# Side-chain substitutions in a minibinder against a Bacteroidota histidine phosphatase family protein

The starting design is a helical, 89-residue minibinder that lies across loops and helices of its target, a histidine phosphatase family protein from Bacteroidota. All structures and effects on binding are computed predictions, not measurements.

Starting design: MAKKLKFDKKIMKEIKEKFEMLMDVDDEDAKEFVKYFKKRAKNGGGDEFLQNDHAVRSTIREFVRRHKISLDDDDVEDFMRHIKKLYRR

Target: MKIILIRHAEKPKKGDNLTCQGFNRSVKLPAIIRERYGVPGYIYVPSIGRGESTKHSRMFQTVLPLAIKYNLAINSQFKVDDSMGLAADILKKKGTVLVVWQHTAIPRIVNALGIRGTPKWPEDDYDSIWTIDFSGSKPKMKIEKENLTASESCAF

Structure prediction before any mutation:
């Protein structure tokens, strides 16, 4: 089993959506994920808020091009702060799991998956990919990069 | 015994991170919230403030609206539960 964790793409100062830059990143994401890790068998994003806003929707928006391209279900069962519930569900899966989450919560999810001494996710980092490989006797974490320079253009 | 609202580094860090996570804001907004919350808690009598759900909820809602952060009642209630858990005895 391999777990891939990314933050949502670029966000505005205020609001629940991606920026145009964040959307342009999300459109390029499917090629990077497929080439490096294959098509994920499972996708997790946090629950989207109910009511007057679509809070936490940026994670869904980030993965949506990948999910559309390969017709993949997106699991949004767990709230953004439910790192333990999410980790327990992930550990029941086999294959490749993609997690798109809020950056402060990602280290907590990684800790719940059994990794100790997890670094912080930097505030301005939308390009890192954290991977956890369970194929060996112990889970092994690596930090990689998308290496994407997303356009700020809103011409899509 | 009466519970003192302590704002040591560990507690302040946990409040900041939970607010940042649940409200999906940047580090600066979360730091500013902790300062605001601490001031309102001290002015509201410390432990007495925390036991007043309306006062705590109003503090969160006012900050969120003032800073033009999207309001979600479920996230506010979740944050309140986490704060009370930090001070639970």
């Amino acid at each position: 089993m391999k777990i891939i964790l990314i933050r949502h793409a670029e966000k505005p100062k205020k609001g629940d959506n991606l920026t145009c830059q964040g959307f342009n990143r999300s459109v390029k994401l499917p090629a990077i994920i497929r080439e490096r890790y294959g098509v994920p068998g499972y996708i997790y994003v946090p629950s989207i808020g109910r009511g007057e806003s679509t809070k936490h929707s940026r994670m869904f928006q980030t993965v949506l091009p990948l999910a559309i391209k390969y017709n993949l279900a997106i699991n949004s069962q767990f709230k953004v702060d439910d790192s333990m519930g999410l980790a327990a569900d992930i550990l029941k899966k086999k294959g490749t799991v993609l997690v798109v989450w809020q950056h402060t919560a990602i280290p907590r999810i990684v800790n719940a998956l059994g990794i100790r001494g997890t670094p912080k996710w930097p505030e301005d980092d939308y390009d890192s990919i954290w991977t956890i490989d369970f194929s060996g006797s112990k889970p092994k974490m690596k930090i990689e990069k998308e290496n994407l320079t997303a356009s700020e253009s809103c011409a899509f | 015994m009466a519970k003192k609202l302590k704002f040591d580094k560990k507690i302040m860090k946990e409040i900041k991170e939970k607010f940042e996570m649940l409200m999906d804001v940047d580090d600066e907004d979360a730091k500013e919230f902790v300062k605001y919350f601490k001031k309102r808690a001290k002015n509201g009598g410390g432990d007495e403030f925390l036991q007043n759900d309306h006062a705590v909820r109003s503090t969160i809602r006012e900050f969120v609206r003032r800073h033009k952060i999207s309001l979600d009642d479920d996230d506010v209630e979740d944050f309140m539960r986490h704060i009370k858990k930090l001070y639970r005895r």

On binder helix 1, Met21 nestles among target Val80, Asp81, Gln102, Thr104, Ala105 and Arg108, while binder Glu14 and Glu17 form salt bridges with that arginine. In the following loop, binder Asp24 and Asp26 pair with target Arg58 and Lys13, respectively. Farther along, the binder stretch from His67 to Asp78 meets target Lys14, Asp16, Lys55, His56 and Lys79.

## Round 1

Together, the substitutions glutamate 17 to alanine, leucine 22 to valine and aspartate 27 to glutamate are neutral with respect to predicted affinity. The smaller binder residues give up the salt bridge to target Arg108 and close contact with target Asp81, while binder Glu27 preserves a backbone hydrogen bond to target Glu123. New hydrogen bonds from binder Lys18 and Glu20 may compensate. The starting sequence remains the working design.

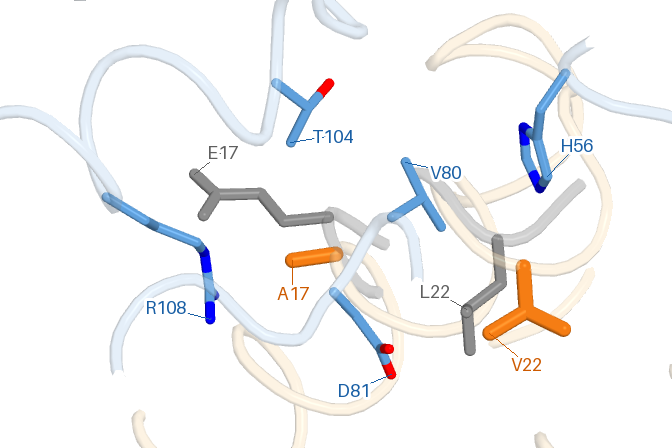
Leucine 22 to valine and glutamate 17 to alanine, with old side chains gray, new ones orange, and target His56, Asp81, Thr104 and Arg108 blue. The close-ups each come from a single predicted structure, whose polar contacts are dashed; the description keeps to bonds found in a majority of the models.

## Round 2

According to the prediction, the aspartate 75 to glutamate variant binds much like the working design. The longer acid on helix 5 still hydrogen-bonds to target His56 and reaches target Lys55, but binder Asp72 loses its own contact with that lysine. The substitution is not retained.

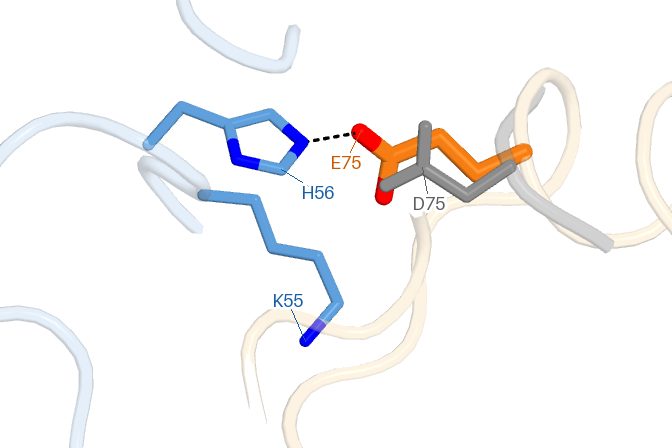
Aspartate 75 to glutamate beside target Lys55 and His56.

## Round 3

Changing leucine 71 to phenylalanine leaves predicted binding essentially where it was. Either side chain in this binder loop only grazes target Ser53, so the ring probably has little surface to bury. Leucine stays.

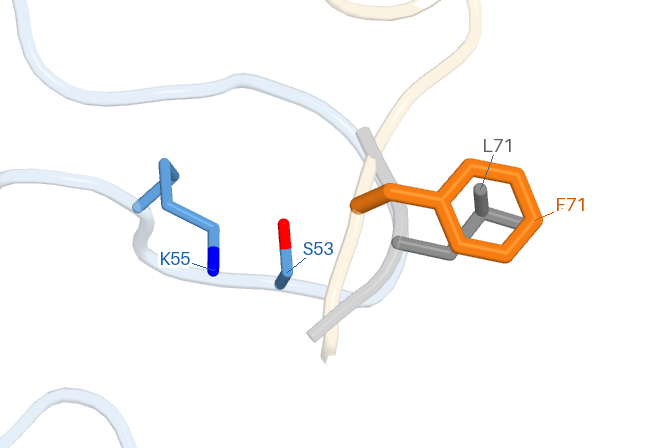
Leucine 71 to phenylalanine near target Ser53 and Lys55.

## Round 4

With methionine 21 to arginine, aspartate 78 to glutamate and histidine 82 to tyrosine, the modelled interaction suffers. Binder Arg21 pairs with target Asp81 but brings positive charge beside target Arg108, which loses its bridges to binder Glu14 and Glu17. Binder position 78 also loses its bridge to target Lys79, and position 82 makes no lasting contact either way. Repulsion is a plausible cause, though it is not isolated, and the set is discarded.

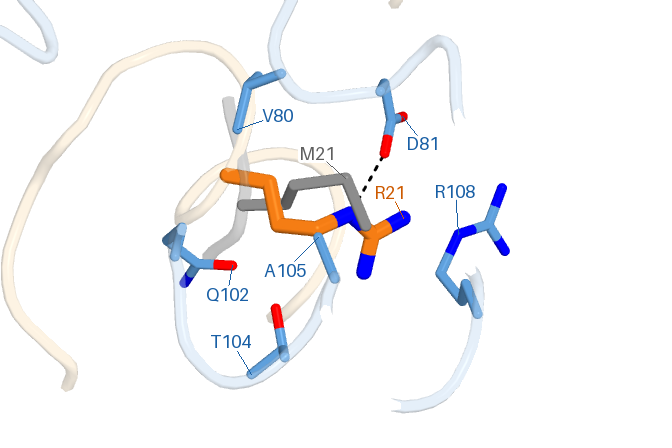
Methionine 21 to arginine among target Val80, Asp81, Gln102 and Arg108.

## Round 5

According to the prediction, methionine 21 to isoleucine makes the binder better at holding the target. Isoleucine touches the same target residues as methionine, and neighbouring binder Glu20 gains a hydrogen bond to target Thr104. A stiffer, β-branched side chain may fill this site with less loss of conformational freedom. Ile21 enters the working design.

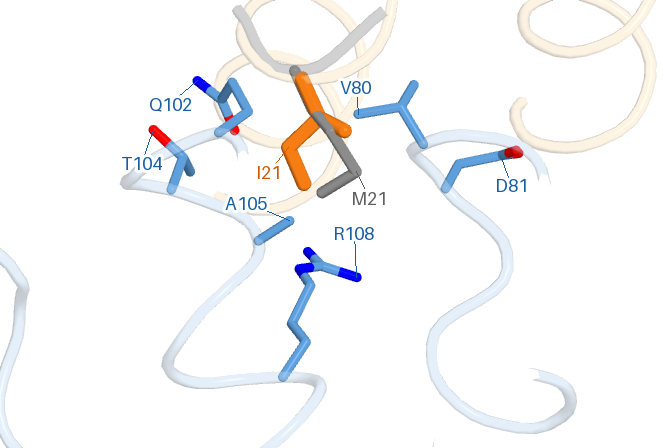
Methionine 21 to isoleucine among target Val80, Asp81, Gln102, Thr104, Ala105 and Arg108.

## Round 6

For this binder, glutamate 17 to lysine is expected to hinder binding. The salt bridge to target Arg108 and the close fit against target Thr104 both lapse. Alanine was tolerated here within the round 1 combination, so placing a positive charge near the arginine may matter more than losing the bridge. Glutamate stays.

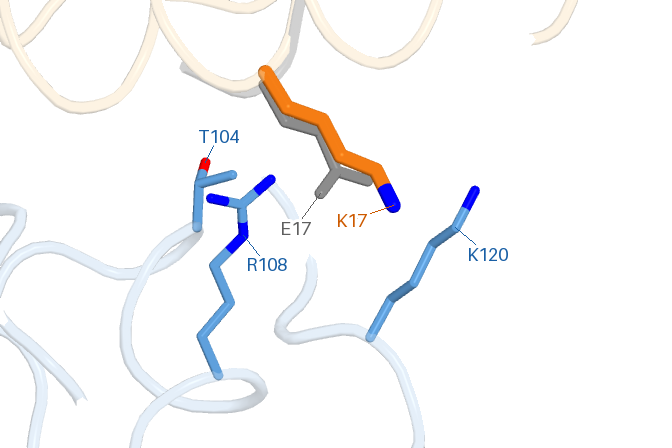
Glutamate 17 to lysine with target Thr104, Arg108 and Lys120.

## Round 7

The leucine 22 to methionine substitution is neutral with respect to computed affinity. Both hydrophobic residues rest against target Asp81 from helix 1, suggesting that exact shape matters little here. The working design is unchanged.

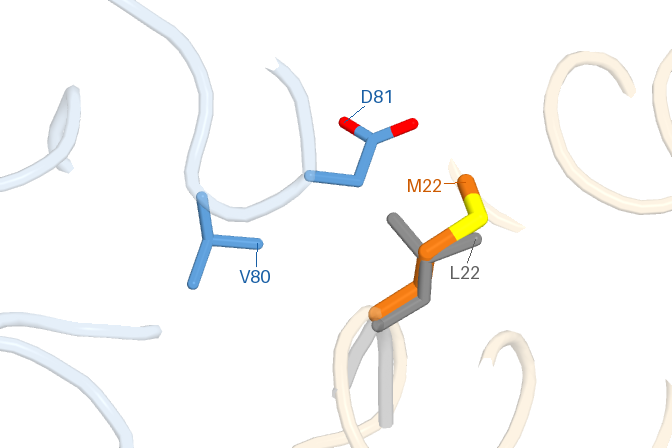
Leucine 22 to methionine beside target Val80 and Asp81.

## Round 8

The variant combining glutamate 14 to tyrosine, isoleucine 69 to lysine and aspartate 75 to lysine is predicted to bind far worse than the working design. Binder Tyr14 cannot maintain the salt bridge to target Arg108. Binder Lys69 meets target Gly15, and binder Lys75 trades a hydrogen bond to target His56 for contact with target Lys55. Removing acids and adding lysines probably suits this basic surface poorly, but the individual effects cannot be separated. None is kept.

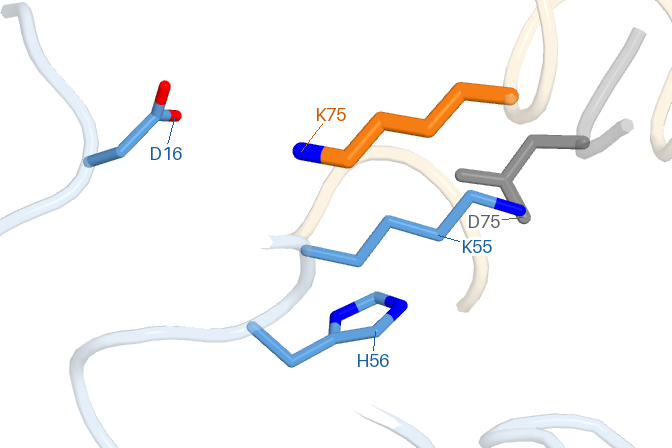
Aspartate 75 to lysine with target Asp16, Lys55 and His56.

## Round 9

Changing isoleucine 21 to leucine pushes predicted binding downward. Leucine still touches target Val80, Asp81 and Gln102 but loses target Thr104, Ala105 and Arg108, and the salt bridge from binder Glu14 also breaks. Because the residues are isomers, the position of the branch appears to matter beyond hydrophobicity alone. Isoleucine stays.

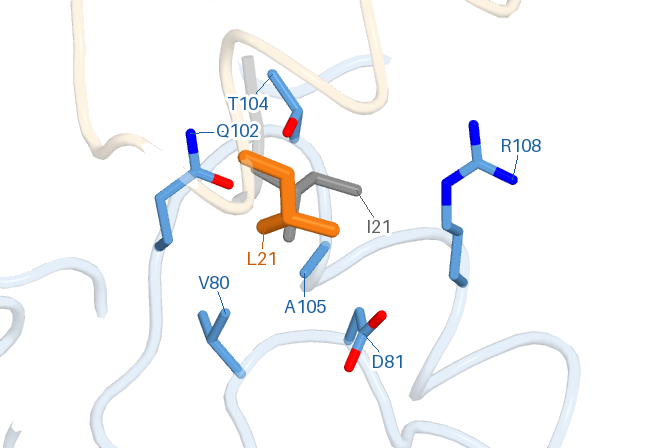
Isoleucine 21 to leucine among target Val80, Asp81, Thr104, Ala105 and Arg108.

## Round 10

With glutamate 14 to valine, leucine 22 to phenylalanine and aspartate 24 to phenylalanine, the modelled interaction suffers severely. The binder cannot be placed reliably on the target, so its new contacts are unknown. Removing the acids that paired with target Arg108 and Arg58 may contribute, as may the added bulk. The set is discarded.

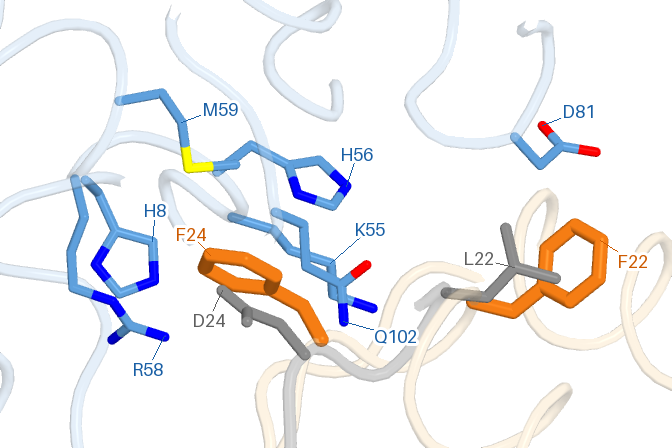
Aspartate 24 to phenylalanine and leucine 22 to phenylalanine with target His8, His56, Arg58 and Asp81.

## Round 11

According to the prediction, isoleucine 21 to threonine makes the binder worse at holding the target. Threonine hydrogen-bonds to target Thr104 and Arg108, but its close packing shrinks to target Val80 and Asp81, and binder Glu14 loses its salt bridge. Branching alone seems insufficient without isoleucine's nonpolar bulk. The working design keeps Ile21.

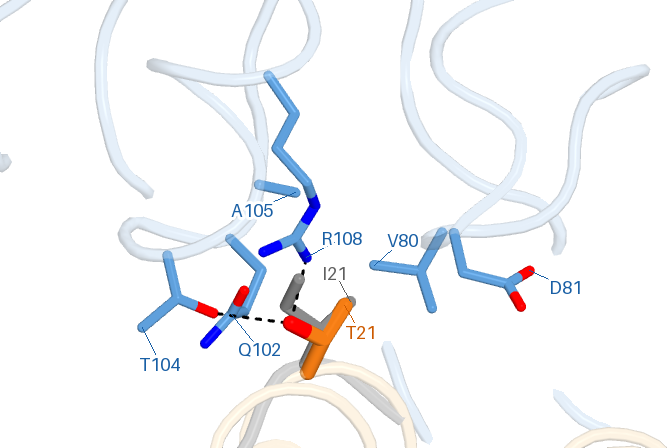
Isoleucine 21 to threonine among target Val80, Asp81, Thr104 and Arg108.

## Round 12

For this binder, lysine 68 to arginine is predicted to be binding-neutral. The loop position keeps its charge and still only brushes target Lys14, consistent with a peripheral role. Lysine stays.

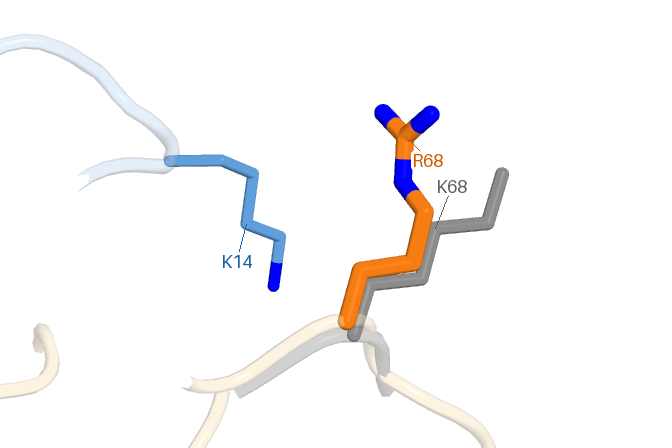
Lysine 68 to arginine near target Lys14.

## Round 13

The aspartate 75 to phenylalanine substitution enhances predicted affinity for the target. In place of a hydrogen bond to target His56, the ring lies against target Gly49, Lys55 and His56, and binder Ser70 gains a hydrogen bond to that lysine. Glycine backbone, lysine methylenes and a histidine ring all offer surfaces that an aromatic group can cover, which may explain the gain. Phe75 joins the working design.

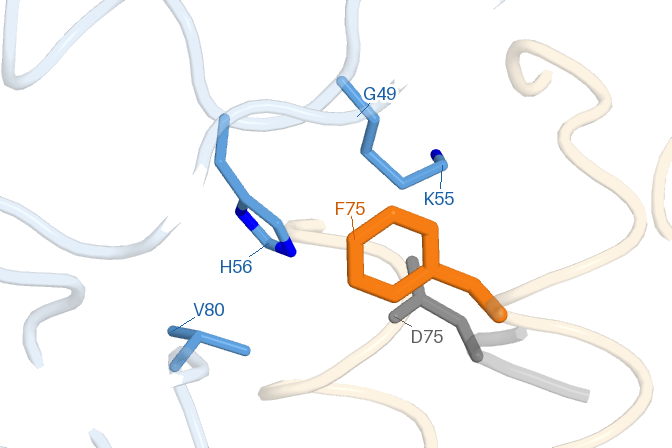
Aspartate 75 to phenylalanine with target Gly49, Lys55, His56 and Val80.

## Round 14

According to the prediction, the aspartate 27 to glutamate variant binds about as well as the working design. Either acid on helix 2 makes a backbone hydrogen bond to target Glu123 and sits near its negative charge, so the extra length changes little. The substitution is not adopted in this round.

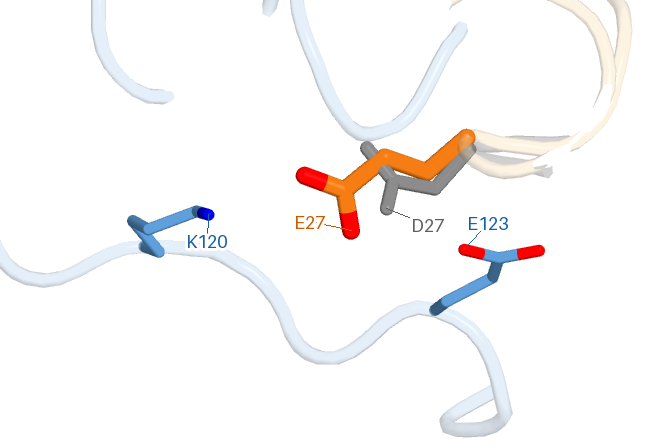
Aspartate 27 to glutamate near target Lys120 and Glu123.

## Round 15

Together, methionine 23 to leucine, aspartate 27 to glutamate and aspartate 29 to tyrosine push predicted binding upward. Binder positions 23 and 27 keep their backbone hydrogen bonds to target Lys55 and Glu123, while binder Tyr29 forfeits a salt bridge to target Lys14. Elsewhere, binder Asp24 gains a hydrogen bond to target His8 and binder Glu20 a backbone one to target Gln102, although binder Phe75 leaves target Gly49.

The benefit may therefore come from a reseating of neighbouring residues. Glu27 alone was neutral, but no single substitution can be credited, and all three are carried forward.

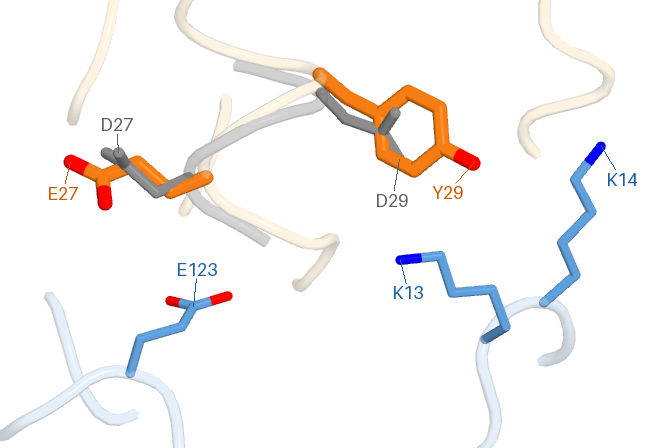
Aspartate 27 to glutamate and aspartate 29 to tyrosine with target Lys13, Lys14 and Glu123.

## Round 16

The modelled interaction between the target and the leucine 23 to tryptophan variant suffers greatly. The backbone hydrogen bond to target Lys55 disappears, and binder Ser70 and Asp72 also lose contacts with that lysine, although binder Phe75 gains contact there. The bulky indole may disturb an arrangement that accommodates methionine or leucine. Leucine stays.

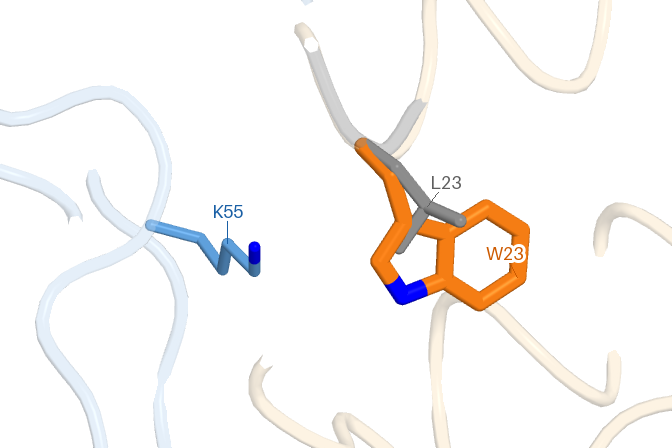
Leucine 23 to tryptophan beside target Lys55.

## Round 17

According to the prediction, glutamate 17 to phenylalanine makes the binder worse at holding the target. The ring covers target Thr104, Ala105 and Arg108 but cannot form the salt bridge, and binder Ile21 loses contact with the arginine. Given the earlier tolerance of alanine, competition with Ile21 may be part of the cost. The substitution is discarded.

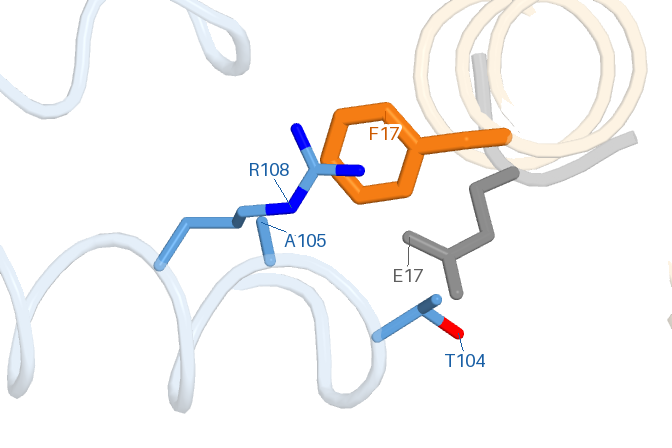
Glutamate 17 to phenylalanine with target Thr104, Ala105 and Arg108.

## Round 18

For this binder, glutamate 14 to tryptophan is expected to hinder binding severely. The salt bridge to target Arg108 is lost, and tryptophan finds no stable contact in return. This isolated substitution suggests that replacing binder Glu14 also contributed in rounds 8 and 10. Glutamate stays.

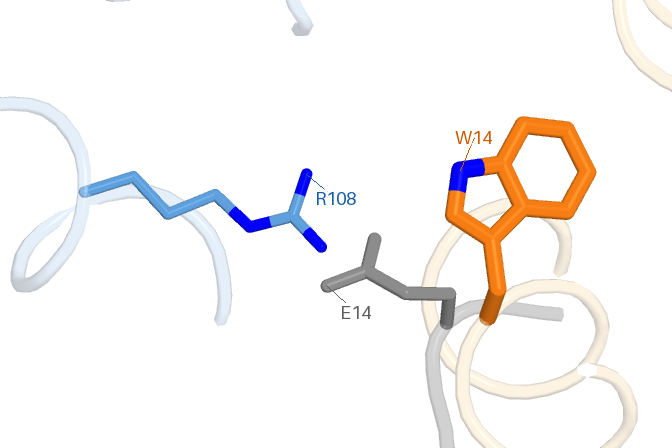
Glutamate 14 to tryptophan near target Arg108.

## The final design and the target's preferences

The best design is the working design from round 15, which has a confidently modelled interface and is predicted to bind far better than the start. It carries Ile21, Leu23, Glu27, Tyr29 and Phe75.

Final design: MAKKLKFDKKIMKEIKEKFEILLDVDEEYAKEFVKYFKKRAKNGGGDEFLQNDHAVRSTIREFVRRHKISLDDDFVEDFMRHIKKLYRR

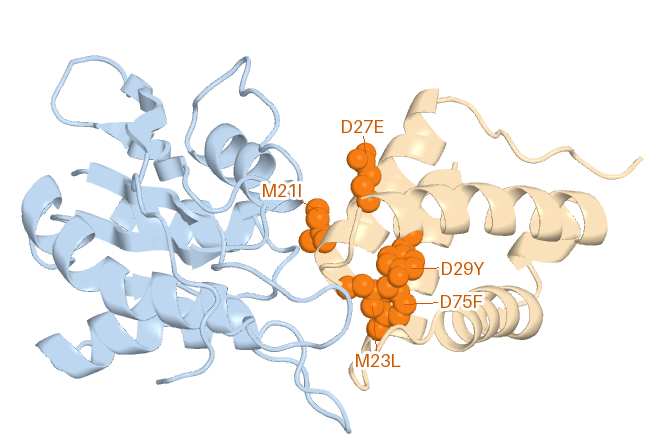
The final complex, with the target pale blue, the binder pale orange, and side chains that differ from the start as orange spheres.

The predictions favor a closely fitted hydrophobic residue flanked by acids. At binder position 21, isoleucine suits the site between target Val80 and Arg108 better than methionine, leucine or threonine. Glutamate is favored at binder positions 14 and 17, especially 14, opposite target Arg108. Binder Asp24, Asp26 and Asp78 also pair with basic target residues, and binder Ser70 supplies hydrogen bonds, though none was varied alone.

Binder position 23 accommodates leucine or methionine beside target Lys55. At binder position 75, phenylalanine is favored over aspartate, although its close contacts do not persist in the final model and its role there is uncertain. Conservative changes at binder positions 22, 27, 68 and 71 make little predicted difference.

The predictions disfavor positive charge near target Arg108, a small polar residue at binder position 21, aromatic replacements for binder Glu14 or Glu17, and tryptophan at binder position 23.